A methionine near the C-terminus of thymidylate synthase stood out in this binding site, with residues from each helix of a 75-residue, three-helix minibinder gathered around it. All structures and outcomes described here were computed, with each verdict resting on a predicted interface rather than an assay.

The target sequence was: MYIKQSSILGWVLPVISGAHWGSWQMCPRARLVLVPDGFPPTSFSLKPGRERRTGKDEFPLLTTKRVFWKGVLEELLWFIKGSTNAKELSSKGVKIWDANGSRDFLDGLGFSTRQEGDLGPVYGFQWRHFGAEYKDMDSDYSGQGVDQLQKVIDTIKTNPDDRRIIMCAWNPKDLPLMALPPCHALCQFYVVNGELSCQLYQRSGDMGLGVPFNIASYALLTYMIAHIRGLQPGDFVHTLGDAHIYLNHIEPLKIQLQREPRPFPKLKILRKVEKIDDFKVEDFQIEGYNPHPTIKMEMAV

The binder began as: SRREELDDQREIFRMQVGQLIRHAFRRGDYTAAKSFAELYLAYILELDPEDAAEGRNEAMALIERIEAEDRRRRQ

Computed backbone of the complex, before any changes:
Amino acid sequence: MYIKQSSILGWVLPVISGAHWGSWQMCPRARLVLVPDGFPPTSFSLKPGRERRTGKDEFPLLTTKRVFWKGVLEELLWFIKGSTNAKELSSKGVKIWDANGSRDFLDGLGFSTRQEGDLGPVYGFQWRHFGAEYKDMDSDYSGQGVDQLQKVIDTIKTNPDDRRIIMCAWNPKDLPLMALPPCHALCQFYVVNGELSCQLYQRSGDMGLGVPFNIASYALLTYMIAHIRGLQPGDFVHTLGDAHIYLNHIEPLKIQLQREPRPFPKLKILRKVEKIDDFKVEDFQIEGYNPHPTIKMEMAV
Amino acid sequence: SRREELDDQREIFRMQVGQLIRHAFRRGDYTAAKSFAELYLAYILELDPEDAAEGRNEAMALIERIEAEDRRRRQ
Repeated sequence: MYIKQSSILGWVLPVISGAHWGSWQMCPRARLVLVPDGFPPTSFSLKPGRERRTGKDEFPLLTTKRVFWKGVLEELLWFIKGSTNAKELSSKGVKIWDANGSRDFLDGLGFSTRQEGDLGPVYGFQWRHFGAEYKDMDSDYSGQGVDQLQKVIDTIKTNPDDRRIIMCAWNPKDLPLMALPPCHALCQFYVVNGELSCQLYQRSGDMGLGVPFNIASYALLTYMIAHIRGLQPGDFVHTLGDAHIYLNHIEPLKIQLQREPRPFPKLKILRKVEKIDDFKVEDFQIEGYNPHPTIKMEMAV
Repeated sequence: SRREELDDQREIFRMQVGQLIRHAFRRGDYTAAKSFAELYLAYILELDPEDAAEGRNEAMALIERIEAEDRRRRQ
């Protein structure tokens, strides 16, 4: 999978570079949401003009600031299990969902009868059991709902030219039950010339926080599915709905933009895995990841 | 390093909890927004106790911003 590191500069630079620069060209929403020239939407994986991508195993783990790789990997495996229990992820040392599953957060959302850790029917549930009735994080949903993740994998084998290879976490019936509604809402896969590509629609993009993490997440998912299907990773296309920069993120992002990008790492899958459910954290190795230090970006309202 | 991992987790944690705080704030539910910001403070202190002063300053500035807007809208 190819991504040019200057693509993050392309997102940020028009927004923060000048006080006045043509209103249409400076509106991040119009540039990122309304790619007026058609389909597919704006892509991170643009090739340099004359540079060749052949033989590259570059993984889009950005280098202009460090991305939390352990979090990306453990969270994705946790989604694939269909888990909605924040404590299961926390037990791996990844605490990014802990507050959302806490007693006080659940009570504040009106979920006083849920056990602590029960996030409701979030990503893992929607990916593996779409349309099933959610009860709690401990229920057995075997055979219930639509296993969208497996259906995507199966369709790539049996009909790789299918134009409807879609996985969707945005379930309107279940949204009121979720501890956090999905930001990365829908993805679509396609196969061209033996390469598996993914387009992610993300409804809301905080450019200062989280976006590099989301890129890595869906790139990793694409690598896993490509491995199972004997395909090469292709392109990742990131479509953002409401892409925004908070005022207190402007200076940190300017610092990031001054940094020289470093070579992307490689991702190695260390054994043959035939079923998506059989991946373990030990199956993955990031090689040659030499990022700049993270940049502090505070919360804004 | 451990410091690096904590810093990285705080970034994603801000994104996760911030979505709820911002949603409440933009809808004018300042009680909920403040409650979520106070919970954010509690979890940052637990996650990164060695940098507690910075985490406290960040959360308290956010809470003060929410309270100021609440007062402005009631007048």

That methionine, target M299, lay against binder R14, I21 and Y40. The binder's first helix also met the target's basic K65, R66 and K70 and its nonpolar I96, F105, L180, L209 and F213. Each candidate was compared with the parent sequence, the best design up to that point.

R14Y+Y43E, within the binding region, was predicted to disfavor binding and was not kept. Binder Y14 retained the arginine's contacts with target E298 and M299 but lost L209. Binder Y43 had rested on target D98, A99 and S102, whereas E43 found no steady partner. A carboxylate probably made a poor substitute for a ring beside the acidic D98, though either change could have contributed.

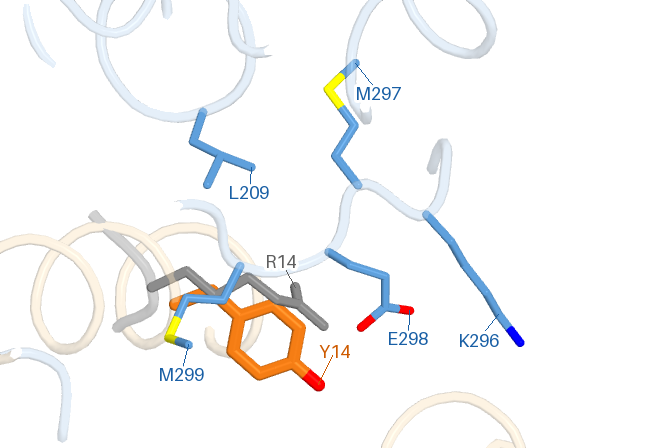
Binder R14Y is shown with target L209, K296, E298 and M299, the old side chain in gray, the new in orange and the target in blue. These views use one predicted model apiece and draw its polar contacts as dashes; a bond that most other predictions lack is treated as absent in the text.

With D8Y+Y40F, the complex was expected to form far less readily. Binder D8 had made a salt bridge to target R66 and touched F68, while binder Y40 lay on target M299. The candidate could not be placed reliably, so its new contacts were unknown. Loss of the charge pair was a plausible cause, but the missing hydroxyl at position 40 might also have mattered.

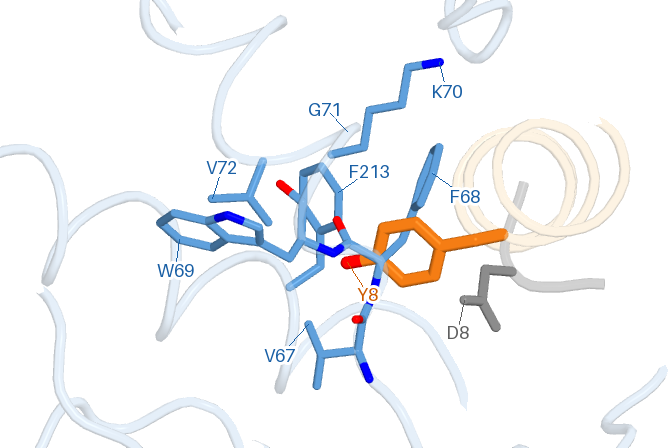
Binder D8Y is overlaid on the parent's pose near target F68, K70 and F213.

Modelled binding after Q16L+G18M deteriorated sharply, leaving no trustworthy arrangement of the chains. Binder Q16 had fitted against target W97 and L180, and binder G18 had just grazed target M299. Leucine removed a polar amide, and methionine added bulk where there may have been little room.

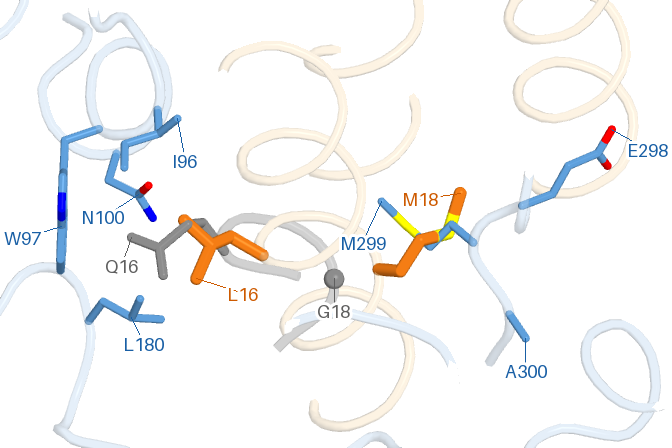
Binder Q16L+G18M is superimposed on the parent's pose beside target W97, L180 and M299.

For predicted binding, L39F+Y40R was highly detrimental. In the binder's second helix, L39 had leaned on target D104 and F105, and Y40 on target M299. No dependable structure emerged for their replacements. A rigid ring may have crowded the former site, and a charged arginine may have covered the methionine poorly.

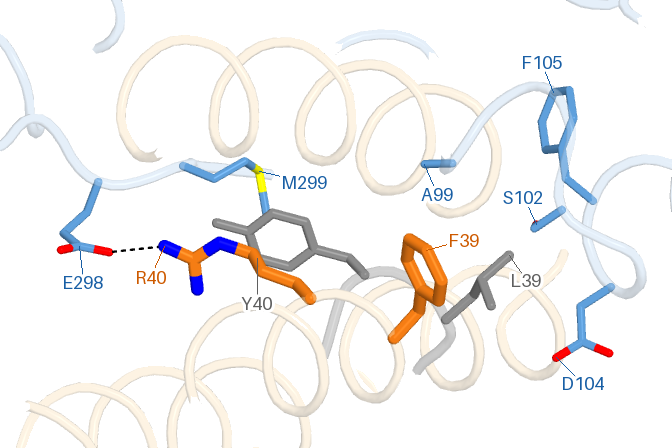
Binder L39F+Y40R is shown with target D104, F105, E298 and M299.

The verdict on E5K+L20Y was that computed binding deteriorated. Binder E5 had touched target F68 and paired with K70, but K5 held no lasting contact, as might be expected between like charges. Binder Y20 kept target F105 and L180 and reached L109 and A179 too, although wider contact need not have meant a better fit. The starting design remained the parent sequence.

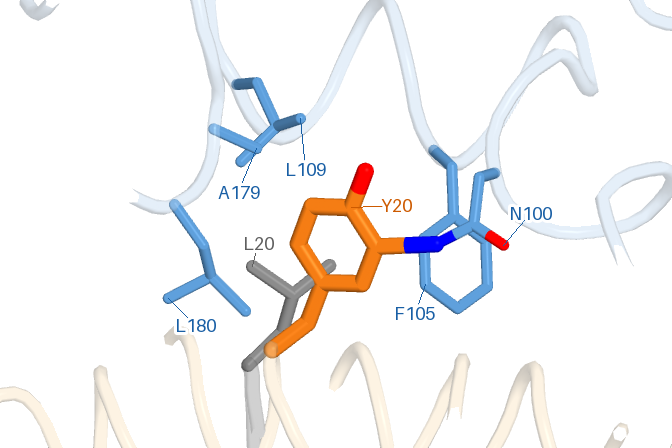
Binder L20Y appears among target F105, L109, A179 and L180.

E11Q+E46K was predicted to favor binding, and both changes entered the parent sequence. Binder Q11 stayed against target L209 and exchanged the glutamate's salt bridge with target K65 for a hydrogen bond to the backbone of I295. A neutral amide costs less to withdraw from water than a carboxylate, which may have suited this partly nonpolar spot. Binder position 46 had no steady contact before or after, making E11Q the likelier contributor, though it was not tested alone.

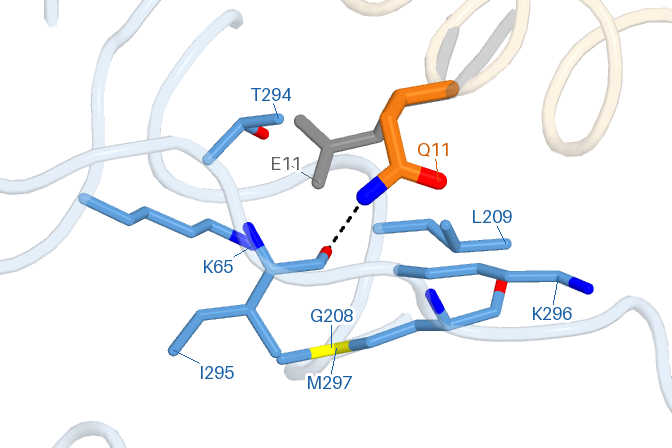
Binder E11Q is shown near target K65, L209, T294 and I295.

After Q16N+L47V, the complex was predicted to form much less readily than with the new parent sequence, and its geometry became uncertain. Binder Q16 had lain against target W97, while binder L47 only brushed target K95. Asparagine preserved the amide on a shorter side chain. Together with the earlier leucine, this suggested that position 16 needed both reach and polarity, although each candidate carried a second change.

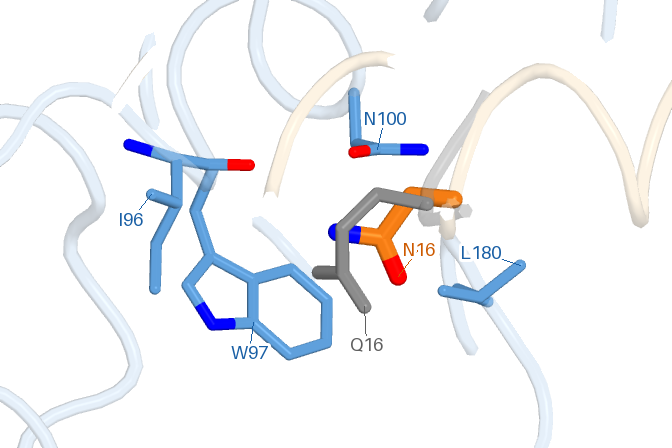
Binder Q16N is laid onto the parent's pose with target I96, W97, N100 and L180.

Computed binding after E5L+Y40F fell steeply, and the binder had no convincing placement. Leucine could not reproduce the salt bridge from binder E5 to target K70, and phenylalanine altered the ring that had covered target M299. Y40F had now appeared twice with large losses, raising the possibility that the hydroxyl mattered, but each time a salt-bridging acid had been removed as well.

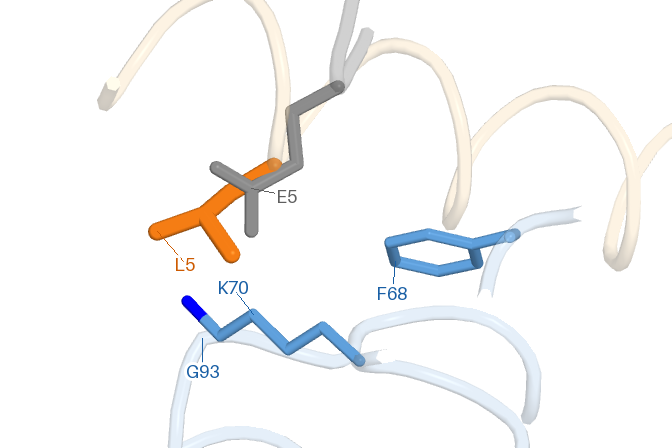
Binder E5L is overlaid on the parent's pose beside target F68, K70 and G93.

I12W+I21W was strongly detrimental to modelled binding. Binder I12 had nestled against target I96 and F213, and binder I21 against target M299. The tryptophans could not be located with confidence. Since both positions stayed hydrophobic, excess bulk at one or both was the simplest explanation.

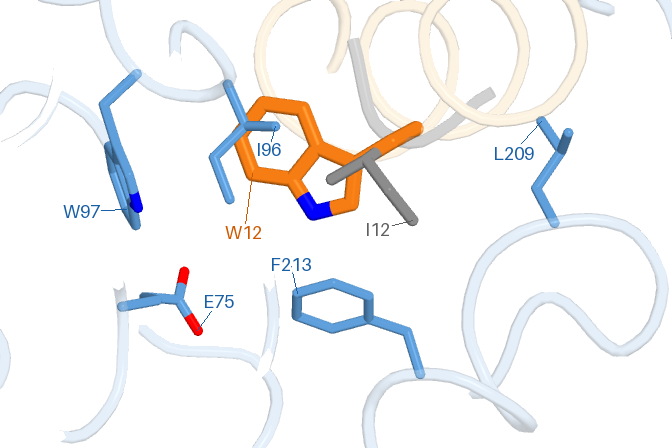
Binder I12W is superimposed on the parent's pose among target I96, W97, L209 and F213.

The result for Q9E+Q11E was weaker predicted binding. Binder Q9 had hydrogen-bonded to the backbone of target G93 and K95. E9 kept the K95 bond and added packing there and on I96, but lost the G93 bond, perhaps because a carboxylate cannot donate to a carbonyl. Binder E11 regained its salt bridge with target K65 and gave up the bond to I295. The parent sequence kept both glutamines.

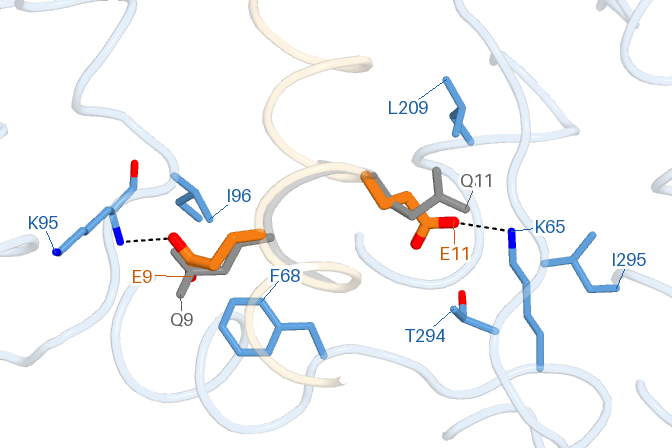
Binder Q9E+Q11E is shown with target K65, F68, K95, I96, L209 and I295.

L20M+F36L was predicted to disfavor binding strongly. Binder M20 touched target N100 and F105 but left L180, and binder L36 kept only target F105, losing G108 and L109. Farther away, binder R22 lost contacts with target Y246 and A300. New hydrogen bonds from binder Q11 and Q16 did not compensate, which suggested that nonpolar coverage around target F105 was hard to replace.

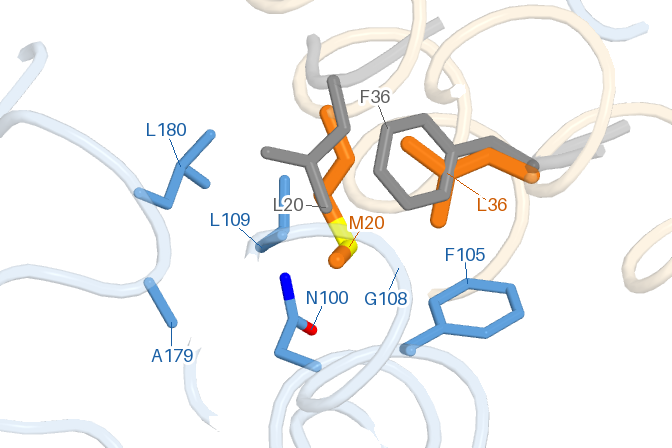
Binder L20M+F36L appears beside target N100, F105, G108, L109 and L180.

With R14D+Y43F, the complex was expected to form more readily, and this candidate became the parent sequence. Binder D14 stayed on target M299, no longer touched E298, and removed a positive charge from beside K296. Binder F43 lay on target D98 and A99, where the tyrosine had met A99 and S102. Relief of repulsion and a less polar ring were both plausible contributors, although binder R10 now sat near target K296. Unlike R14Y+Y43E, which had also removed the arginine, this pair kept position 43 aromatic.

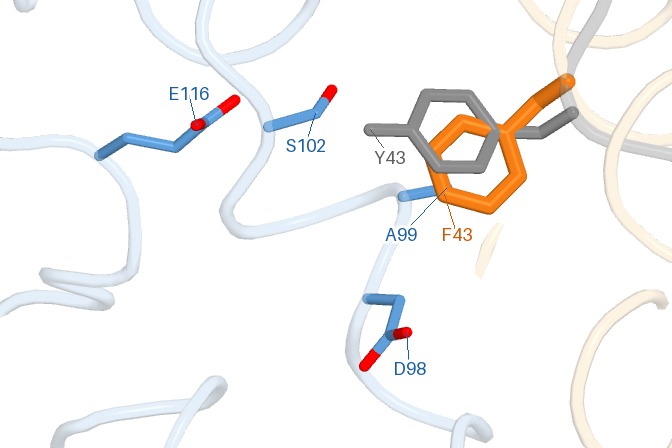
Binder Y43F is shown with target D98, A99, S102 and E116.

Predicted binding after E4D+R65T remained comparable, and the changes were not adopted. Binder D4 preserved the glutamate's packing and salt bridge with target R66, so charge seemed to matter more than length there. Binder position 65 only skimmed target V301, whether as arginine or threonine.

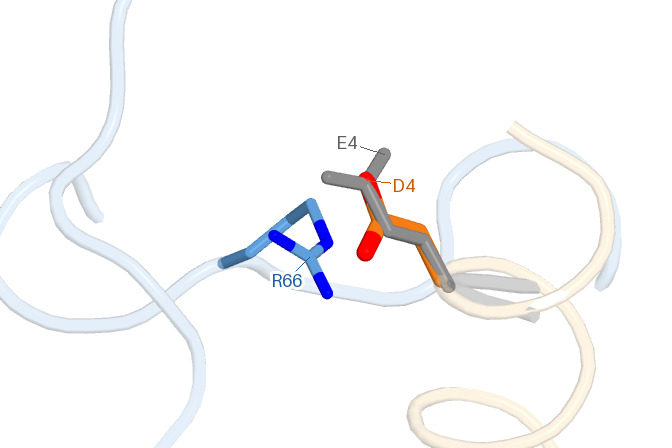
Binder E4D is shown beside target R66.

For computed binding, L45A+I66V was detrimental, and the parent sequence stood. Neither binder position touched the target steadily before or after, and a new contact between binder V17 and target M299 did not explain the loss. The smaller side chains may have loosened the binder's own helical packing.

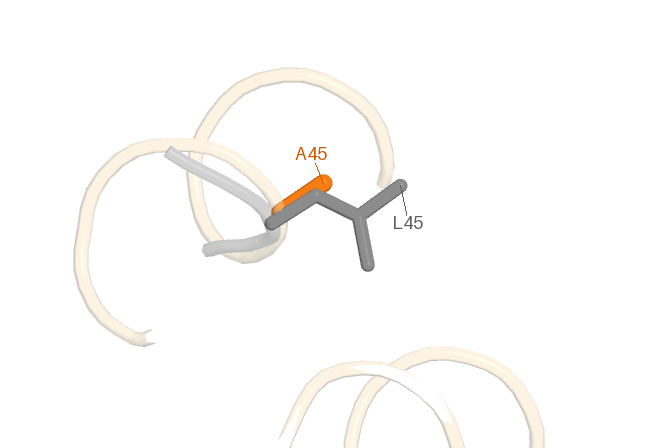
Binder L45A is shown with no target residue near enough to draw.

The best design combined E11Q+E46K with R14D+Y43F. It had a confidently modelled interface and was predicted to bind far better than the starting design.

Its sequence was: SRREELDDQRQIFDMQVGQLIRHAFRRGDYTAAKSFAELYLAFILKLDPEDAAEGRNEAMALIERIEAEDRRRRQ

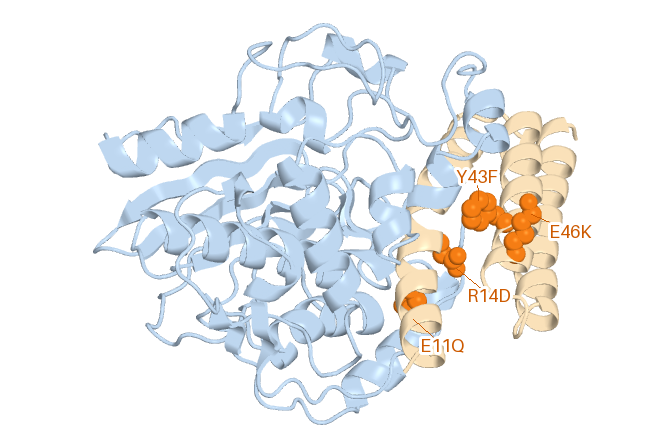
The whole final complex shows the target in pale blue and the binder in pale orange, with side chains that differ from the start as orange spheres.

The predictions favored a binder whose first helix carried most of the interface, though paired changes left individual roles a matter of inference. Acids at binder positions 4, 5 and 8 matched target R66 and K70, with either length tolerated at 4. Glutamines at binder 9 and 11 bonded to the target backbone, and another at 16 reached target W97. Binder I12 fitted target I96 and F213, while binder L20, F36 and L39 covered the surface around target F105. Around target M299, the preferred binder residues were D14, G18, I21 and Y40, with binder R22 holding the target's C-terminus and a ring at binder 43 resting on target A99. The predictions argued against removing the acids at binder 5 and 8, enlarging side chains at 12, 18 or 21, altering 16 or 40, charging 9 or 43, and trimming hydrophobic residues, even those away from the interface.